Biochemist: The target is KhtT, a potassium/proton antiporter subunit from Sphingobacteriaceae, possibly just one domain of it. The site is a set of strands and their adjoining loops.

The target sequence: MSIVRESDLIGIGKKYQIETDAGDSMVVVIHDDGRRELYRYDVEENESRCVMTLTDEESRQVAGIIGGLSYKPKALETIEVALDDLIIEWYKVVGTDVSCNKTIGELAVRKNTGASIIAGIRDTDTVINPGPDYEISPGTTLVIAGKRSNIKALKEILH

The starting minibinder: MTEKERLLKEYFVMIRDTFWEIMGKLKGKDEVQFLRWENFFKNWIVADDAQRVKIVREKGMKTARKHAGELGEVSEEVDLVIALLQEYVEVMEQ

Predicted starting complex, target first:
Amino acid sequence: MSIVRESDLIGIGKKYQIETDAGDSMVVVIHDDGRRELYRYDVEENESRCVMTLTDEESRQVAGIIGGLSYKPKALETIEVALDDLIIEWYKVVGTDVSCNKTIGELAVRKNTGASIIAGIRDTDTVINPGPDYEISPGTTLVIAGKRSNIKALKEILH
Amino acid sequence: MTEKERLLKEYFVMIRDTFWEIMGKLKGKDEVQFLRWENFFKNWIVADDAQRVKIVREKGMKTARKHAGELGEVSEEVDLVIALLQEYVEVMEQ
């Protein structure tokens, strides 16, 4: 569970205390002059250390990198490998999707798109290599694979 | 805003100003002490309430008092900030 606490440092700027789900703790001071200082607690010295000072512009660049504007982690998007055409993606089925309550067989996924559904992930179970009788329901995450054009076509019939 | 919160804000301003006065007099004259006092100030402002109590009662005050005699030019300001930090903690724990 992540927690962010904001407080005023009167005449200095604002302080943000951040606790991450991994249990890390960081303090960010945004100074009135635009500088950002990032602090970590040094357990060995029993004190906080400023580990980075950023200008306003540098802070915007760092925020973009951390936020994934330059690179999206492979678990969150298509894996693009030297194999040119193989794409693997996660597709979350929502209640408004036309594929809801239809089976893989009814959609004729491979025939119509050339793509494959290689897993169905739900709150309570995971089915690897689901067969044509597998019913697609809201809340299911489908692991889909194929060429880029196949994936695009599959998304169009799922949506 | 509570009376406690108002007093803590007032003490924070006085502590900030006294630290700035100490740091301002040391800068360019005694860089070792300047960096030490700057680190003390930075540690205090980023600390949460529990850590501020710990700094005042266990760690920062012992270090500040140890060096006070070496800092003749700022000795009055050092005595003042020590007193203000103690008052801050007393108000916080009410």
């Amino acid at each position: 569970m992540s927690i962010v606490r904001e407080s005023d440092l009167i005449g200095i700027g604002k302080k943000y205390q951040i606790e991450t789900d991994a249990g890390d703790s960081m303090v960010v001071v945004i100074h009135d002059d635009g500088r950002r200082e990032l602090y970590r607690y040094d357990v060995e010295e029993n004190e906080s250390r400023c580990v980075m000072t950023l200008t306003d512009e540098e802070s915007r660049q760092v925020a973009g990198i951390i936020g994934g504007l330059s690179y999206k982690p492979k678990a969150l998007e298509t894996i693009e490998v030297a194999l040119d055409d193989l794409i693997i993606e996660w597709y979350k089925v929502v209640g408004t999707d036309v594929s809801c309550n239809k089976t893989i067989g009814e959609l004729a996924v491979r025939k119509n798109t050339g793509a494959s559904i290689i897993a169905g992930i739900r709150d309570t179970d995971t089915v690897i290599n689901p067969g044509p009788d597998y019913e697609i329901s809201p809340g299911t995450t489908l692991v889909i694979a194929g060429k880029r054009s196949n994936i695009k076509a599959l998304k169009e019939i799922l949506h | 805003m509570t009376e406690k919160e108002r007093l803590l804000k007032e003490y924070f301003v006085m502590i900030r100003d006294t630290f700035w006065e100490i740091m301002g007099k040391l800068k360019g004259k005694d860089e070792v002490q300047f960096l030490r006092w700057e680190n003390f100030f930075k540690n205090w402002i980023v600390a949460d309430d529990a850590q501020r109590v710990k700094i005042v009662r266990e760690k920062g005050m012992k270090t500040a008092r140890k060096h006070a005699g070496e800092l003749g030019e700022v000795s009055e300001e050092v005595d003042l900030v020590i007193a203000l930090l103690q008052e801050y903690v007393e108000v916080m724990e009410q």

How do they meet?

Structural biologist: The binder's first two helices lie against the target's Leu9, Ile10 and Ile12. The second also reaches target Val27 and Tyr39, and the third touches target Asn46. All structures and binding outcomes here are computed, with none measured. Each mutant is compared with the reference, the best design so far.

Biochemist: What does changing binder tryptophan 20 to valine do?

Structural biologist: The mutant is expected to be a weaker binder. Trp20, in the first helix, rests against target Ile12, while valine makes no lasting contact, probably because it is too short.

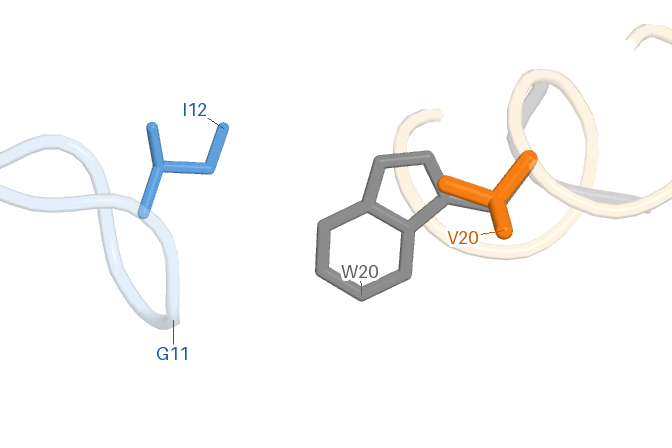
Tryptophan 20 to valine near target Gly11 and Ile12, with the old side chain gray, the new one orange and target residues blue. Throughout, dashed lines are the polar contacts of just the one model drawn; the discussion ignores those that don't recur across predictions.

Biochemist: And phenylalanine 41 to threonine, in the second helix?

Structural biologist: The predicted effect is strongly negative. Phe41 also covers target Ile12, and with threonine the binder cannot be placed reliably. Losing a broad nonpolar surface is a likely cause.

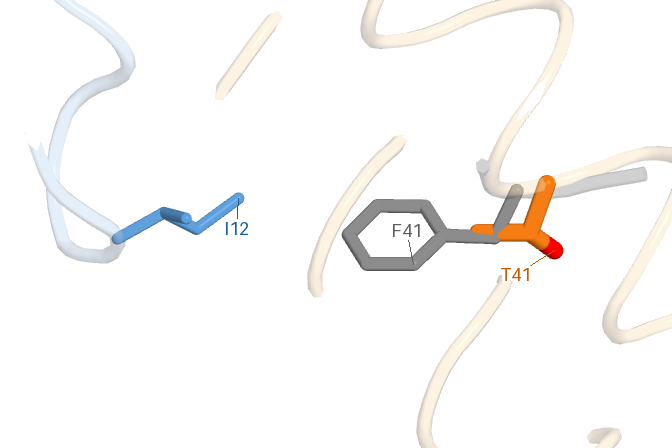
Phenylalanine 41 to threonine beside target Ile12.

Biochemist: What about arginine 52 to glutamine, in the third helix?

Structural biologist: Predicted binding is about the same. Arg52 sits near target Lys15, another positive charge. Glutamine removes that pairing but finds no stable partner, and binder Ile45 loses touch with target Ile12.

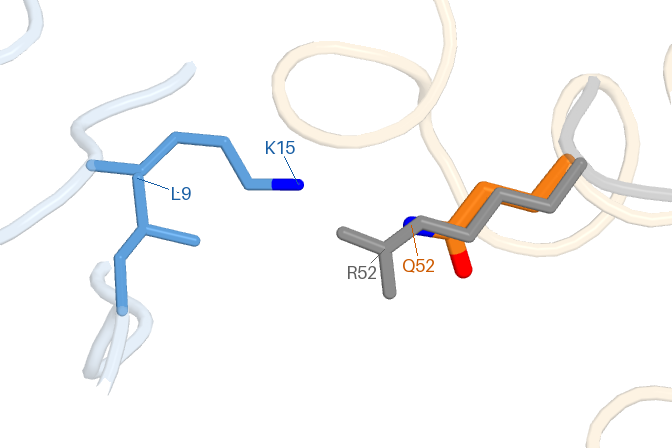
Arginine 52 to glutamine near target Leu9 and Lys15.

Biochemist: Suppose we change phenylalanine 12 to methionine.

Structural biologist: We expect a much weaker binder. From the first helix, Phe12 spans target Leu9, Ile10 and Ile12, and the mutant has no dependable binding position. Methionine is also nonpolar, so the ring's rigid shape may be what matters.

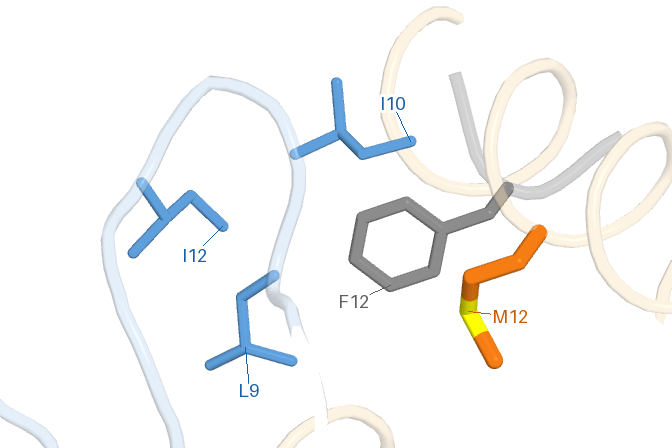
Phenylalanine 12 to methionine beside target Leu9, Ile10 and Ile12.

Biochemist: How does isoleucine 45 to leucine fare?

Structural biologist: The predicted effect is neutral. This second-helix residue gives up target Leu9 but keeps target Ile12 and its backbone hydrogen bond to target Lys15. A similar nonpolar side chain seems adequate.

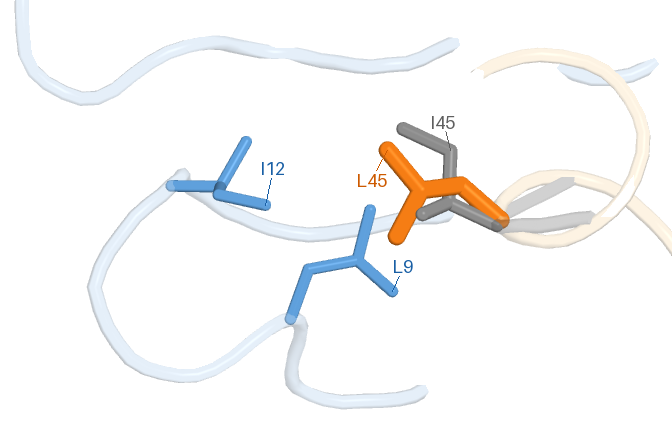
Isoleucine 45 to leucine beside target Leu9 and Ile12.

Biochemist: And glutamine 51 to asparagine?

Structural biologist: Little change is expected. Gln51, in the third helix, only grazes target Tyr41, and the shorter asparagine has no regular partner. Binder Ile45 also leaves target Ile12, apparently at little cost. The starting design is still the reference.

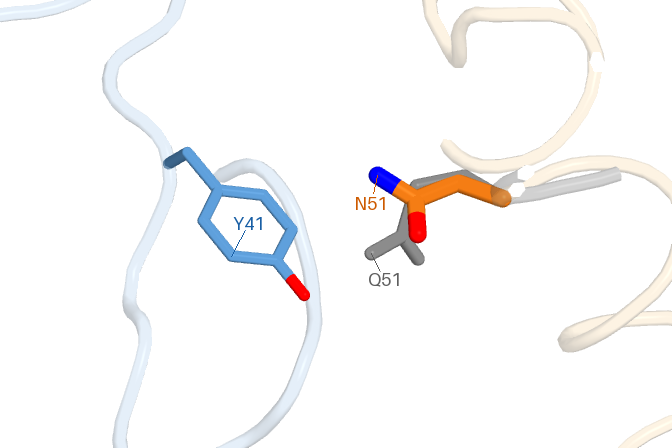
Glutamine 51 to asparagine near target Tyr41.

Biochemist: What if leucine 7 to arginine, arginine 52 to glutamine and glycine 60 to alanine come together?

Structural biologist: This mutant is expected to be a stronger binder, and it becomes the reference. Gln52 now lies against target Tyr41. Binder Asp48 gains a hydrogen bond to target Gln17, while binder Ile55 meets target Asn46 and binder Lys59 bonds to that residue's backbone. Binder Ile45 loses target Ile12.

Positions 7 and 60, in the binder's first and third helices, have no persistent target contact before or after. Alanine may steady a helix better than glycine, but no single edit can take the credit, and Gln52 alone is neutral.

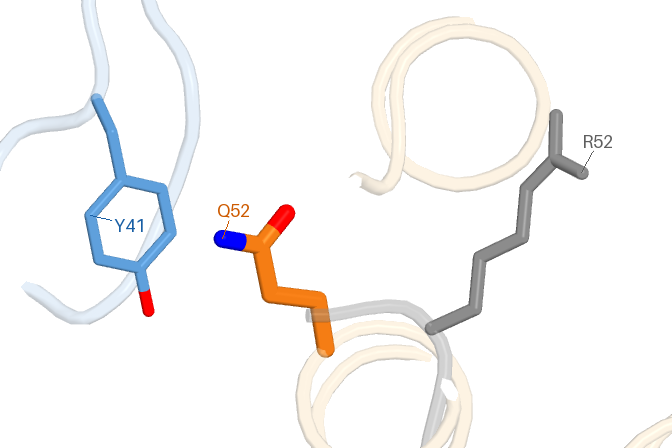
Arginine 52 to glutamine beside target Tyr41, with the old binder laid onto the new pose.

Biochemist: From there, what does aspartate 48 to valine do?

Structural biologist: Its predicted effect is positive, so this mutant takes over as the reference. In the loop between the binder's second and third helices, Val48 trades aspartate's hydrogen bond for packing against target Gln17. Partly burying a charge may cost more than that bond returns.

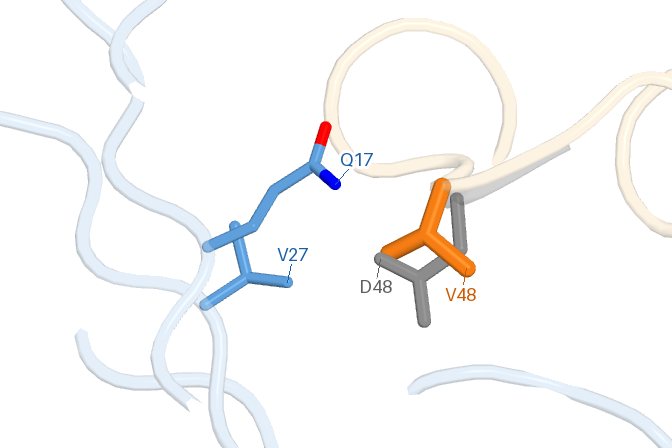
Aspartate 48 to valine near target Gln17 and Val27.

Biochemist: What about arginine 16 to lysine, in the first helix?

Structural biologist: Weaker binding is expected. Both side chains touch target Ile12, but only arginine hydrogen-bonds to the backbone of target Ile10. The charge is unchanged, which suggests that arginine's reach and bonding geometry count.

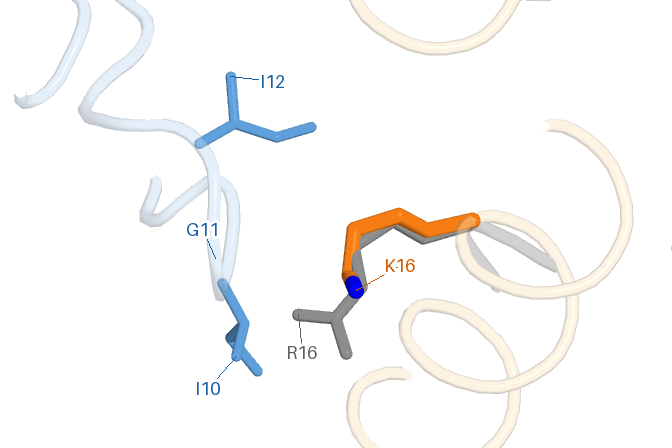
Arginine 16 to lysine beside target Ile10, Gly11 and Ile12.

Biochemist: And valine 13 to tryptophan, in the same helix?

Structural biologist: The predicted effect is negative. Val13 sits against target Ile10, whereas tryptophan holds no contact despite its size. The ring probably cannot fit there and turns away.

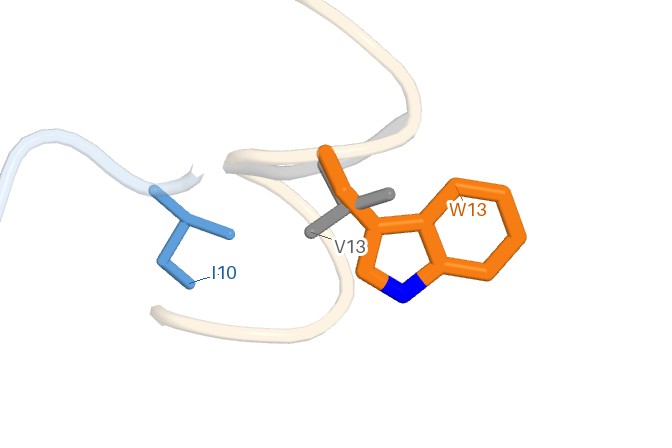
Valine 13 to tryptophan beside target Ile10.

Biochemist: Now take arginine 16 to glutamate, phenylalanine 41 to serine and valine 48 to alanine together.

Structural biologist: That is expected to be a far weaker binder. Glu16 still touches target Ile12 but lacks the bond to target Ile10's backbone. Ser41 and binder Phe12 both lose target Ile12, although binder Ile45 regains it. Ala48 swaps packing on target Gln17 for a backbone hydrogen bond. Thinner cover around target Ile12 is a plausible cause, but the edits cannot be separated.

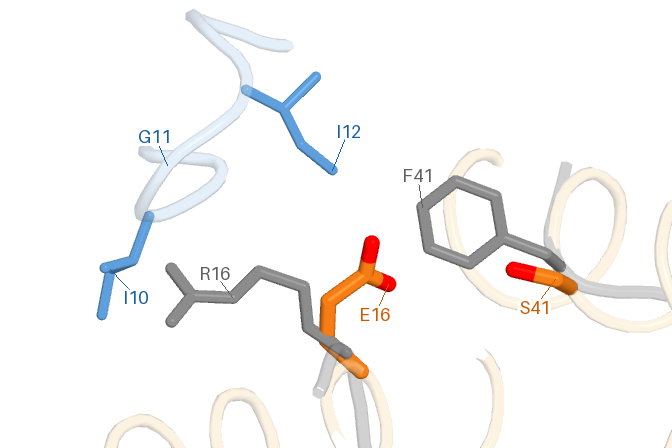
Arginine 16 to glutamate and phenylalanine 41 to serine near target Ile10, Gly11 and Ile12.

Biochemist: What happens with valine 46 to alanine, in the second helix?

Structural biologist: The prediction is a weaker binder. Val46 touches target Val27 and Tyr39, while alanine reaches only the tyrosine, probably leaving a gap. Binder Lys42 picks up target Tyr39, but binder Asn39 loses its hydrogen bond to target Glu47.

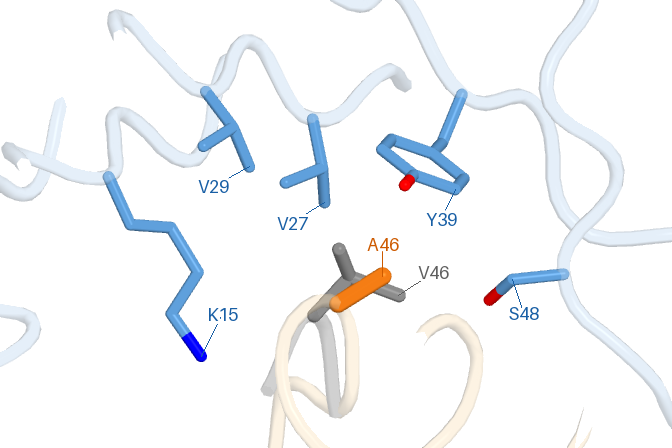
Valine 46 to alanine among target Lys15, Val27, Val29, Tyr39 and Ser48.

Biochemist: How about combining phenylalanine 12 to tryptophan, asparagine 43 to tyrosine and isoleucine 45 to threonine?

Structural biologist: The predicted effect is sharply negative, and the binding position becomes uncertain. In the reference, Phe12 and Ile45 share target Leu9, while Asn43, in the second helix, rests on target Glu47 and Ser48 and bonds to the serine's backbone. Larger rings could crowd the interface and threonine offers less nonpolar surface, but any of these edits might be responsible.

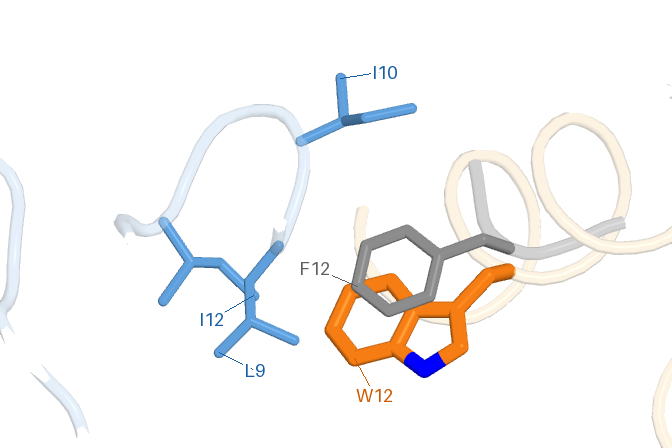
Phenylalanine 12 to tryptophan near target Leu9, Ile10 and Ile12, with the mutant laid onto the earlier design's pose.

Biochemist: And glutamine 52 to phenylalanine?

Structural biologist: This mutant is expected to bind more weakly. Either side chain lies against target Tyr41, and binder Lys42 and Lys59 even gain packing on target Tyr39 and Asn46, respectively. The contacts do not explain the decline.

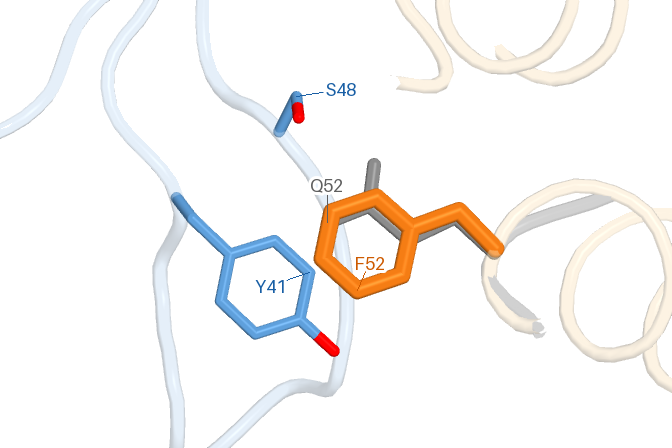
Glutamine 52 to phenylalanine near target Tyr41 and Ser48.

Biochemist: What does phenylalanine 41 to alanine give?

Structural biologist: A negative predicted effect. Alanine falls short of target Ile12, and renewed contact there from binder Ile45 evidently does not compensate. As with threonine and serine, a small side chain seems unable to replace the ring.

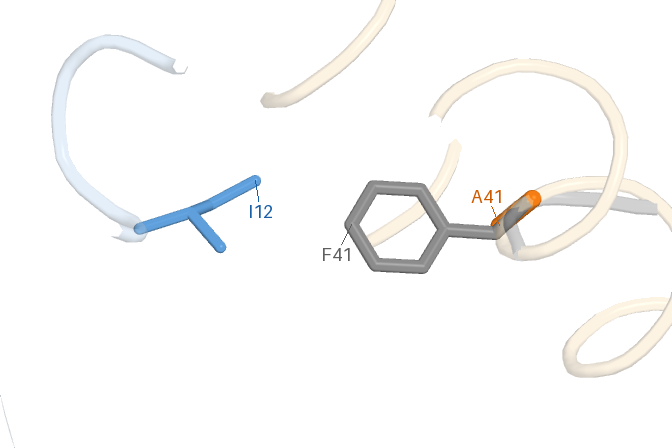
Phenylalanine 41 to alanine beside target Ile12.

Biochemist: And lysine 9 to phenylalanine, arginine 16 to methionine and asparagine 39 to lysine together?

Structural biologist: A much weaker binder is expected, with no trustworthy placement on the target. In the reference, first-helix Lys9 leans on target Ile10, Arg16 bonds to that residue's backbone, and second-helix Asn39 bonds to target Glu47. Methionine cannot supply arginine's hydrogen bond, which fits the other edits at that position, though its share of the loss is unknown.

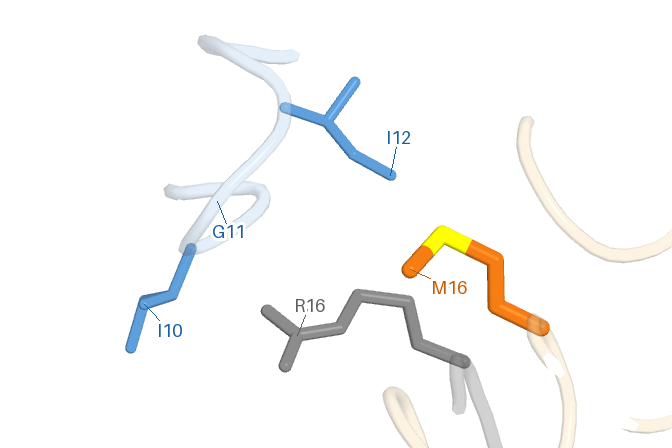
Arginine 16 to methionine near target Ile10, Gly11 and Ile12.

Biochemist: Which design is best overall?

Structural biologist: The one carrying leucine 7 to arginine, aspartate 48 to valine, arginine 52 to glutamine and glycine 60 to alanine. It is expected to be a much stronger binder than the starting design, and its interface is predicted with confidence.

Its sequence: MTEKERRLKEYFVMIRDTFWEIMGKLKGKDEVQFLRWENFFKNWIVAVDAQQVKIVREKAMKTARKHAGELGEVSEEVDLVIALLQEYVEVMEQ

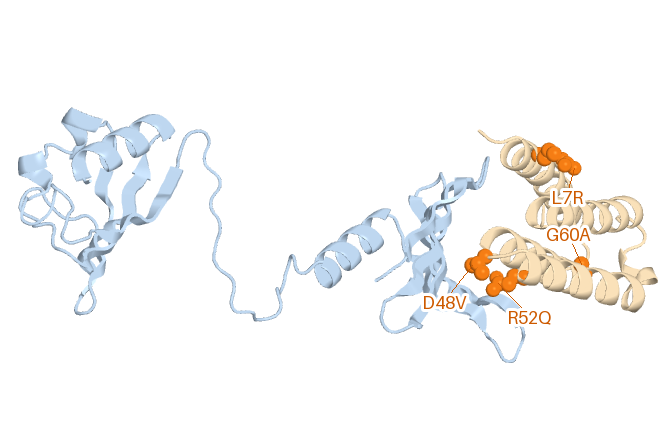
The whole final complex, with the target pale blue, the binder pale orange and side chains that differ from the start as orange spheres.

Biochemist: So what does this target want from a binder?

Structural biologist: The predictions favor close nonpolar cover over target Leu9, Ile10 and Ile12. On the binder, that means aromatic rings at Phe12, Trp20 and Phe41, a compact Val13, and isoleucine or leucine at 45, with Arg16 bonding to target Ile10's backbone.

Further along, they favor binder Val46 against target Val27 and Tyr39, valine over aspartate at binder position 48 beside target Gln17, and glutamine over phenylalanine at binder position 52 beside target Tyr41. Binder Asn39, Asn43 and Lys59 add hydrogen bonds along target Glu45 to Ser48, though none is tested alone. The predictions argue against shrinking the aromatic residues or Val46, putting a bulky ring at binder position 13, or replacing Arg16, even with another positive charge.